The target was a DUF4878 domain-containing protein from Bacteroidales.

Target sequence: MANYATNIFHARTENKTDLDKIEAFLDDTFSEFTNRYGDSVDAEFSSRWVYPEEEIKKLVESLEDKDKVYIKILTYEFEDEYVSFRIFSQGEWKVKLVTE

Starting nanobody, numbered sequentially along the chain: EVQLVESGGGLVEAGGSLRLSCVASGLTIGNAAMAWFRQVPGQEREFVSHIHWRSGRTYYADSVKGRFTISRDNAKNAMYLQMNELKPDDTAVYYCAALDLRRVLSDVSGIKFFWGQGTQVTVSS

Predicted starting complex, target first:
Amino acid sequence: MANYATNIFHARTENKTDLDKIEAFLDDTFSEFTNRYGDSVDAEFSSRWVYPEEEIKKLVESLEDKDKVYIKILTYEFEDEYVSFRIFSQGEWKVKLVTE
Amino acid sequence: EVQLVESGGGLVEAGGSLRLSCVASGLTIGNAAMAWFRQVPGQEREFVSHIHWRSGRTYYADSVKGRFTISRDNAKNAMYLQMNELKPDDTAVYYCAALDLRRVLSDVSGIKFFWGQGTQVTVSS
Repeated sequence: MANYATNIFHARTENKTDLDKIEAFLDDTFSEFTNRYGDSVDAEFSSRWVYPEEEIKKLVESLEDKDKVYIKILTYEFEDEYVSFRIFSQGEWKVKLVTE
Repeated sequence: EVQLVESGGGLVEAGGSLRLSCVASGLTIGNAAMAWFRQVPGQEREFVSHIHWRSGRTYYADSVKGRFTISRDNAKNAMYLQMNELKPDDTAVYYCAALDLRRVLSDVSGIKFFWGQGTQVTVSS
């Protein structure tokens, strides 16, 4: 039985290049659903077991203007009652909640 | 407070159909991730189906793909599992589960998973 977590992703930035990078990353690697509107991208995708920390770290490191990017990610998995909630703003991760 | 109440279980012959319902109170299902699990006594709970929070995309365990359909009705605050082509191996107690995502997205602590009491499905050969 595969154990997959669901990720609910939101990002916003005025930097069009960074928004393009975010959308491309999600489409190429993770996303089962991606919707871009204005300066924002929403996505829903699966990851194995938990929050996909290394993949998201790589995305953030690729951005031109990290200080102006807002990212919010909710990760959940019912079987183990796992939740992770993270916000990236002003160049740093400001909110983190992890169960277990 | 939050309650999830399953119904629609029963005894059915192999090849038959049942429709399970999960009615929620104390939370709005349109703001929640919702899932069905099942359990045979003495075994771990088994994932059956999941419906994504905002998109409404659906996912199924391989053992039920093509036979089961998850859906929701926000107006009735209910989630459903239509079970077709039932097999003896589908015999189990079926549970609905929810995670209220509105509070998490607003940075409120106190995240909780909610589980119903279950409804028995028995498939005879």

All structures and outcomes described here were computed rather than measured, and may not reflect real binding.

## Candidate 1

The starting nanobody served as the first reference, meaning the best design so far, and received S55->R in CDR2 and F113->L in CDR3. S55 had touched target F33 and hydrogen-bonded to target E44, while F113 lay against target F78, E81, Y82 and V83. The variant's affinity was estimated to be far lower than that of the reference. No reliable binding arrangement emerged, so neither mutation could be singled out, and both were discarded.

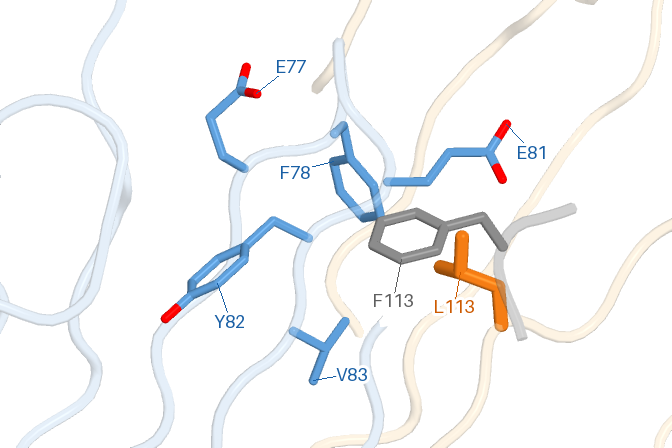
F113->L beside target F78, E81, Y82 and V83, with the old side chain in gray, the new one in orange and target residues in blue. In every panel, a dashed line is a polar contact in that particular model; the text follows the consensus of the predictions, so the two can differ.

## Candidate 2

H52->Y and R54->L both altered CDR2. H52 had contacted target T6 and hydrogen-bonded to target E44, which R54 only grazed. The binder was predicted to hold the target far more tightly, and became the new reference. Y52 kept both neighbours without the hydrogen bond. L54 settled against target F33, D42 and E44, and the backbones of binder W53 and L54 gained hydrogen bonds to target E44. Leucine plausibly suited the aromatic F33 and helped seat the loop, although its effect was not isolated.

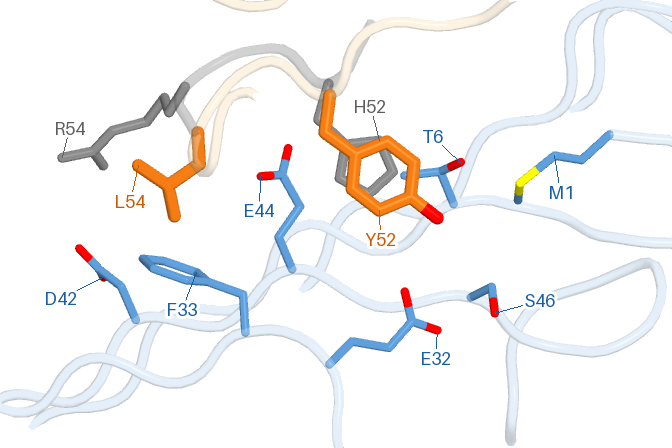
H52->Y and R54->L near target T6, F33, D42 and E44.

## Candidate 3

M34->Y changed a CDR1 residue that scarcely reached target F78, and L54->H replaced the leucine resting on target F33, D42 and E44. Computed binding was weaker than for the reference, which was retained. Y34 remained peripheral, while H54 only brushed target I8 and E44, and binder W53 lost its backbone hydrogen bond. A new salt bridge from binder R57 to target E44 apparently did not compensate for the poorer packing.

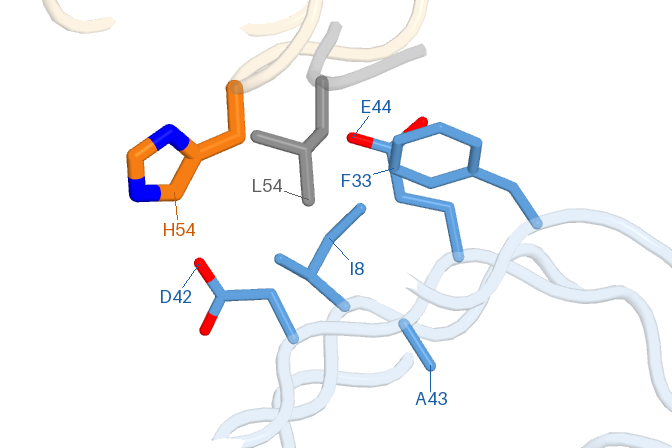
L54->H among target I8, F33, D42 and E44.

## Candidate 4

This candidate combined L54->N, R57->Q and Y59->F in CDR2 with L105->R in CDR3. L54 had covered target F33, D42 and E44; R57 and Y59 had hydrogen-bonded to target E32, with Y59 also touching target M1; and L105 had skimmed target K72 and F85. Predicted target engagement was greatly reduced, and the mutations were dropped. Q57 preserved its hydrogen bond, but F59 lacked the hydroxyl to do so, and N54 and R105 made only marginal contact. Losses of both nonpolar packing and hydrogen bonding probably contributed.

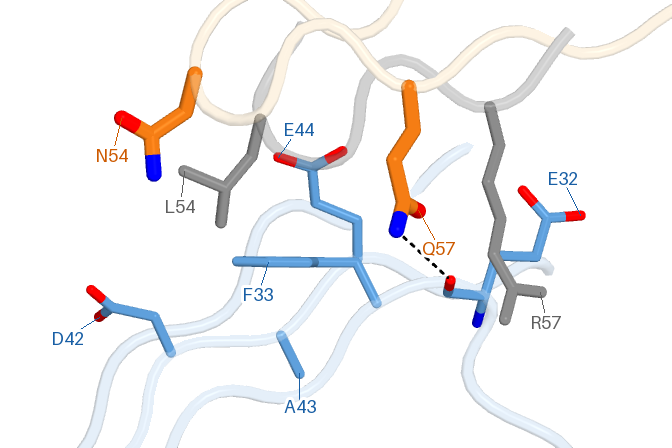
L54->N and R57->Q near target E32, F33, D42 and E44.

## Candidate 5

Y52->F and S55->G each removed a hydroxyl from CDR2. Y52 had lain against target T6 and E44, and S55 had touched target F33 while bonding to target E44 through both backbone and side chain. Affinity was estimated to be lower, leaving the reference unchanged. F52 kept its contacts and added target E32, whereas G55 lost the hydrogen bonds and most of the packing. The serine therefore seemed the more costly loss.

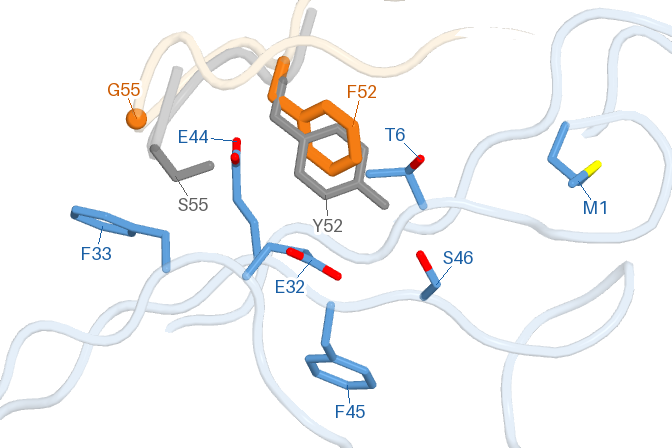
Y52->F and S55->G near target T6, E32, F33 and E44.

## Candidate 6

S55->M replaced the serine bonded to target E44, and V104->T altered a CDR3 contact with target L74 and F85. The binder was expected to hold on more loosely than the reference and was set aside. M55 still touched target F33 but no longer bonded to the glutamate, and T104 kept only target L74. Methionine offers no hydroxyl to a carboxylate, while threonine brings one to a hydrophobic patch; either mismatch could have mattered.

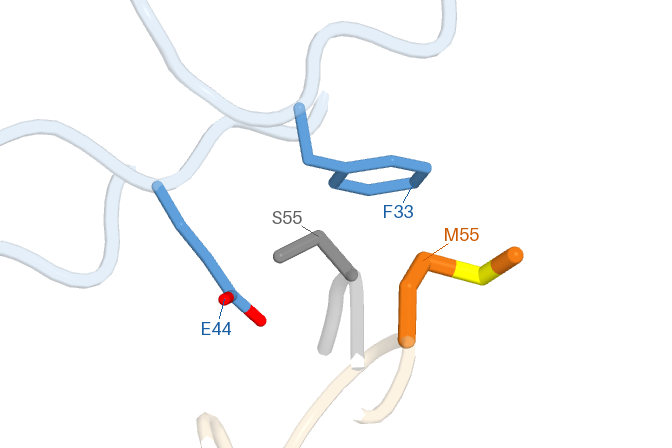
S55->M beside target F33 and E44.

## Candidate 7

A33->G in CDR1 accompanied Y52->D, S55->G and V104->I. A33 had touched target Y76 and F78, Y52 target T6 and E44, S55 target F33 and E44, and V104 target L74 and F85. Against the reference, modelled binding was much weaker, and nothing was carried forward. G33 barely reached its neighbours, G55 kept only a backbone hydrogen bond, and I104 preserved the valine's contacts. D52 placed a negative charge beside target E44, a likely source of repulsion.

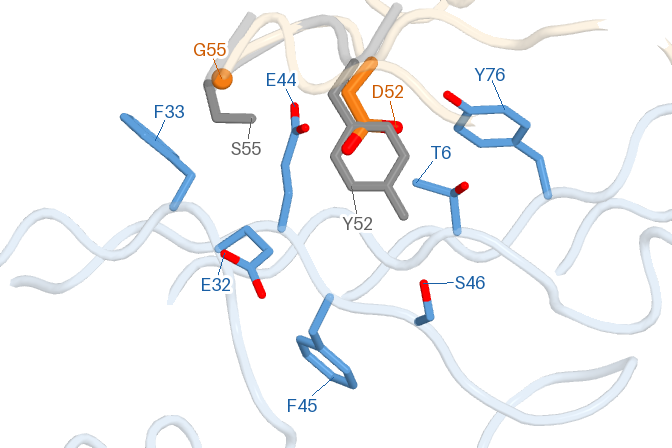
Y52->D and S55->G near target T6, F33 and E44.

## Candidate 8

Y52->F was joined by L101->S, L105->G and D107->T in CDR3. Y52 had contacted target T6 and E44, L101 had touched target I8, L105 had grazed target K72 and F85, and D107 had no stable partner. Predicted engagement fell sharply, so the reference stood. F52 retained the tyrosine's contacts, but none of the new CDR3 residues engaged steadily, and binder W53 and L54 lost their backbone bonds to target E44. Removing both leucines may have deprived the loop of useful hydrophobic bulk.

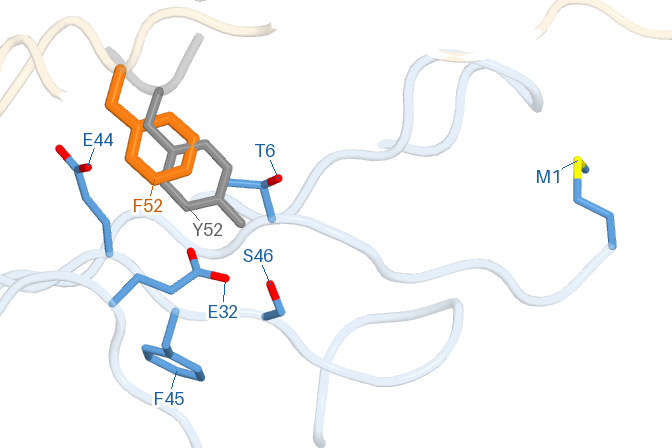
Y52->F near target T6 and E44.

## Candidate 9

The mutations were Y52->D, L54->I, V104->I and I111->V. In CDR2, Y52 had touched target T6 and E44, and L54 target F33, D42 and E44. In CDR3, V104 had met target L74 and F85, and I111 target V83 and L97. Estimated affinity was far below that of the reference, and the candidate was discarded. V111 kept its contacts and I104 kept target L74, but I54 retained only its backbone hydrogen bond. D52 again crowded target E44 with like charge, and binder S55 lost its side-chain bond to that residue, which pointed to CDR2 as the likelier cause.

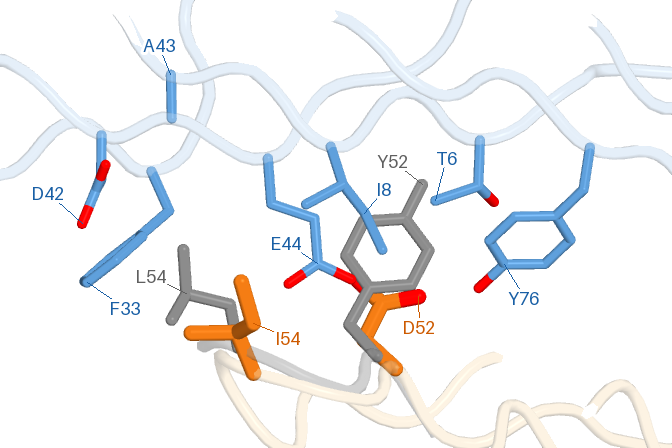
Y52->D and L54->I near target T6, F33, D42 and E44.

## Candidate 10

A33->G, V104->I and I111->V were combined with Y52->H, a return to the original histidine. A33 had touched target Y76 and F78, Y52 target T6 and E44, V104 target L74 and F85, and I111 target V83 and L97. The binder was predicted to hold on more tightly, and became the reference with all four mutations.

H52 hydrogen-bonded to target T6, while I104 kept target L74 and V111 kept both partners. G33 made little contact, but binder H50 now reached target T6 and F78, and binder L101 reached target Y76, perhaps because the smaller residue allowed a closer approach. No mutation could be credited alone. The result did suggest that the shared mutations were not the main problem in candidates 7 and 9, and that leucine 54 had mattered more than tyrosine 52 in candidate 2.

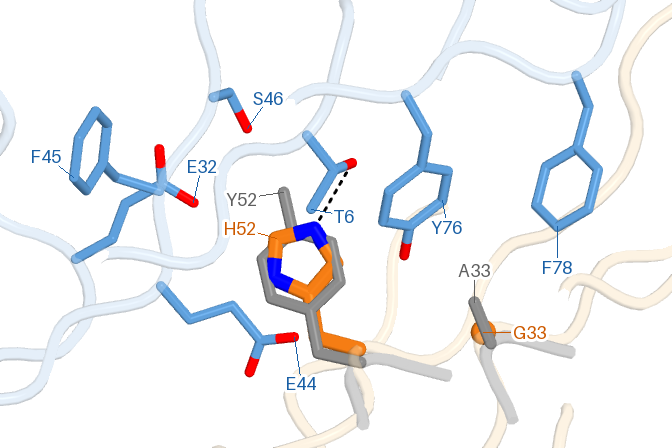
Y52->H and A33->G near target T6, E44, Y76 and F78.

## Candidate 11

L54->I was paired with A97->R, L101->Y and F113->L in CDR3. L54 had rested on target F33 and E44, A97 on target F78, and L101 on target I8, L74 and Y76; F113 had spanned target E77, F78, E81, Y82 and V83. Computed binding was much weaker than for the reference, which was kept. Y101 preserved its contacts and R97 formed a salt bridge with target E81, but I54 lost its backbone hydrogen bond and L113 had no steady partner. The new charge pair seemed a poor substitute for the broad aromatic contact.

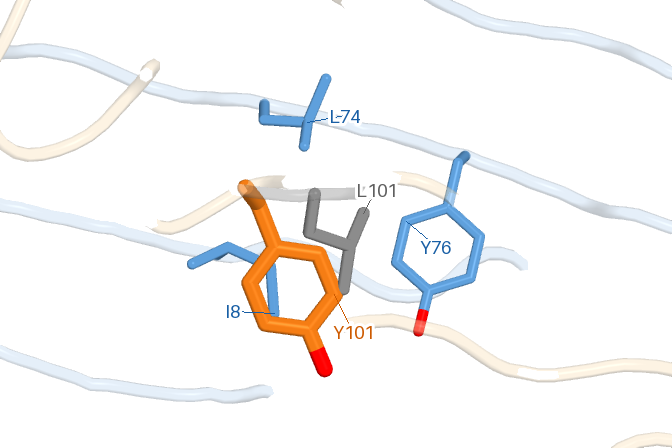
L101->Y against target I8, L74 and Y76.

## Candidate 12

Y59->W replaced the CDR2 residue that touched target M1 and bonded to target E32, and L99->D replaced a CDR3 contact with target Y76. Predicted engagement was greatly reduced, and both were rejected. The complex could not be modelled with confidence. Burying a carboxylate against an aromatic surface would be costly, although the bulkier tryptophan may also have interfered.

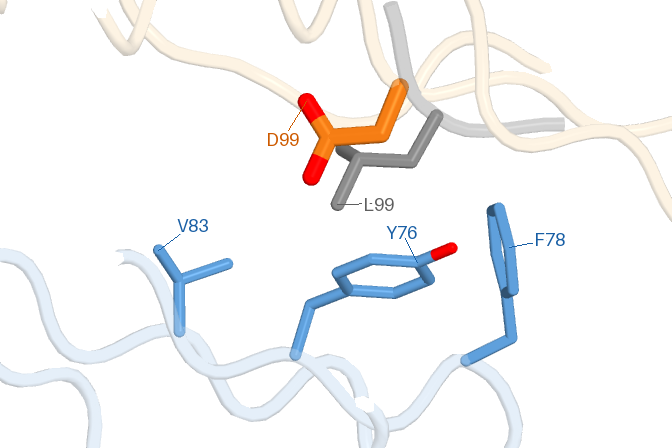
L99->D near target Y76, F78 and V83.

## Candidate 13

CDR3 received A97->F, L105->S, V108->K and F113->L. A97 had touched target F78, L105 target K72, L74 and F85, V108 target F85, and F113 the surface around target F78 and V83. Affinity was estimated to be far lower, and the reference remained. No dependable arrangement was found, so crowding at binder position 97, added polarity near target F85 and loss of the F113 ring all remained possible explanations.

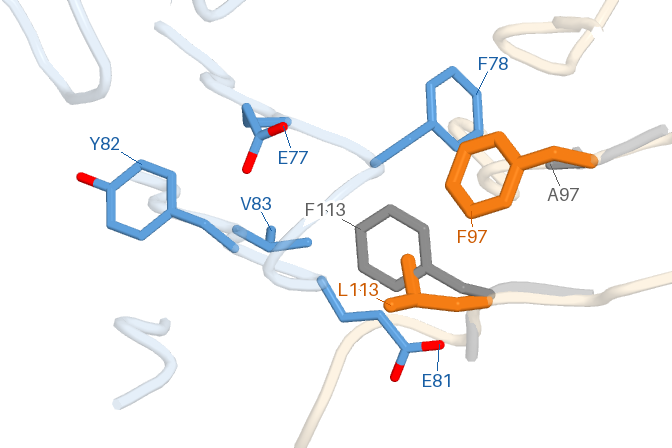
F113->L and A97->F laid onto the reference pose, near target E77, F78, E81, Y82 and V83.

## Candidate 14

G33->D changed the CDR1 glycine that skirted target Y76 and F78, while F113->L changed the ring lying against target E77, F78, E81, Y82 and V83. The binder was expected to hold on far more loosely and was not retained. Its placement was again uncertain. Every candidate carrying F113->L had fared much worse, which implicated the ring, although that mutation never appeared alone and an aspartate beside the target's aromatics was also suspect.

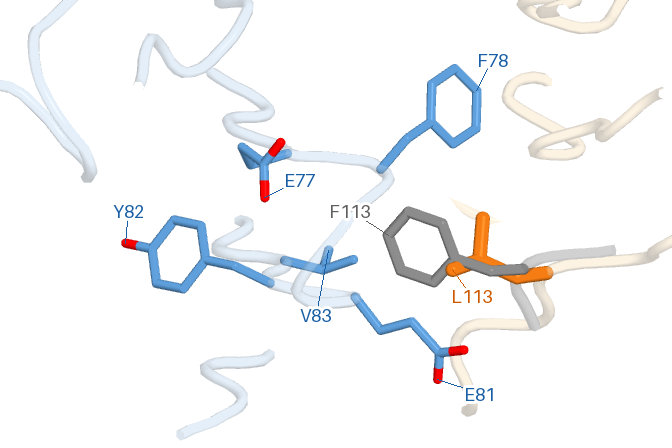
F113->L among target E77, F78, E81, Y82 and V83.

## Candidate 15

L105->I and V108->G altered CDR3, where L105 had contacted target K72, L74 and F85, and V108 target F85. Modelled binding was about equivalent to that of the reference, which stayed in place. I105 shifted to target I8 and L74, G108 made no stable contact, and binder I104 took up target F85. Neighbouring hydrophobic residues appeared able to cover for one another here. Binder H52 also lost its bond to target T6 without an evident net cost.

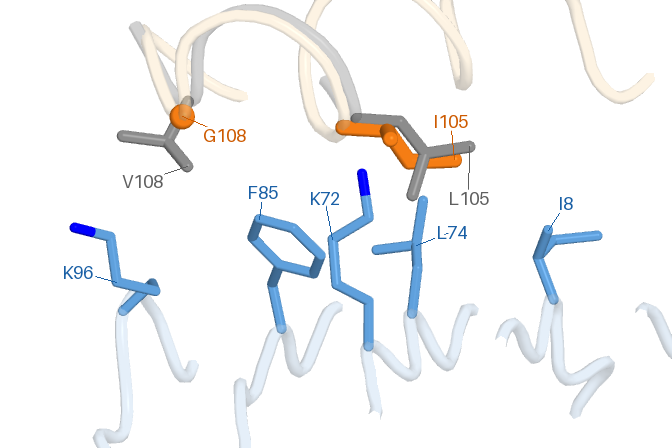
L105->I and V108->G near target I8, K72, L74 and F85.

## Candidate 16

H52->F and R57->K in CDR2 came with A98->T and L99->T in CDR3. H52 had bonded to target T6 and touched target E44, R57 had bonded to the backbone of target E32, A98 had grazed target F78, and L99 had rested on target Y76. Predicted engagement was greatly reduced, and the reference was kept. F52 left target T6 for E32, and binder F47 and Y59 lost target M1. K57 and T98 behaved like their predecessors, and T99 touched target Y76 and F78. The contacts did not fully explain so large a decline.

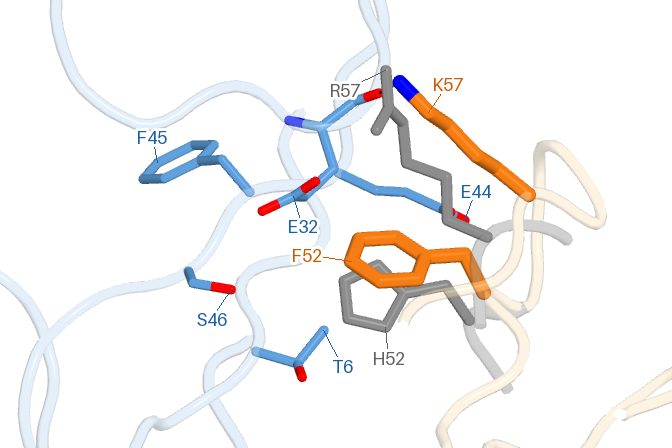
H52->F and R57->K near target T6, E32 and E44.

## Implications for design

Candidate 10 was the best design overall, with predicted binding far stronger than at the start and a confidently modelled interface. Its net mutations were A33->G, R54->L, V104->I and I111->V.

Final sequence: EVQLVESGGGLVEAGGSLRLSCVASGLTIGNAGMAWFRQVPGQEREFVSHIHWLSGRTYYADSVKGRFTISRDNAKNAMYLQMNELKPDDTAVYYCAALDLRRILSDVSGVKFFWGQGTQVTVSS

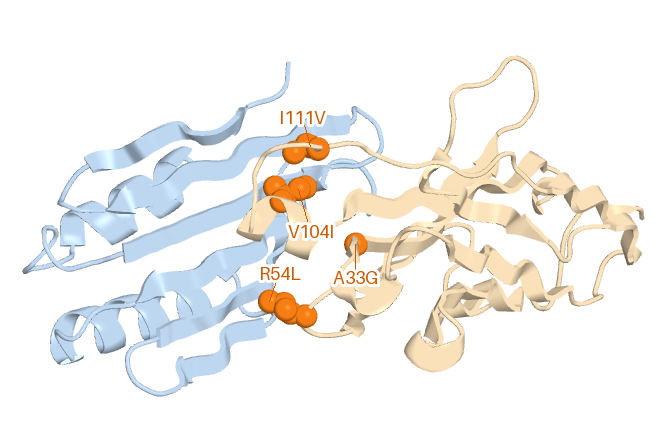
The final complex, with the target in pale blue, the binder in pale orange and side chains that differ from the start as orange spheres.

The predictions favored a CDR2 that offered hydrogen bonds to target E44 and nonpolar packing to target F33. Its preferred residues were leucine at 54 and a small hydroxyl-bearing serine at 55, supported by the W53 backbone. Histidine or tyrosine at binder position 52 suited target T6 and E44, while binder R57 and Y59 bonded to target E32.

Across target Y76, F78 and V83, the predictions favored an aromatic F113, a hydrophobic L99 and small residues at binder positions 33 and 97, alongside binder H50 bonding to target Y76 and binder W115 to target E81. Target I8, L74, F85 and L97 were best covered by aliphatic side chains at binder positions 101, 104, 105 and 111, with some freedom in their shape, while V108 appeared dispensable.

Although they were tested only in combination, the changes the predictions argued against were an acidic residue beside target E44, replacement of binder L54 or S55, loss of the F113 ring, and polar or charged side chains on the target's hydrophobic surface.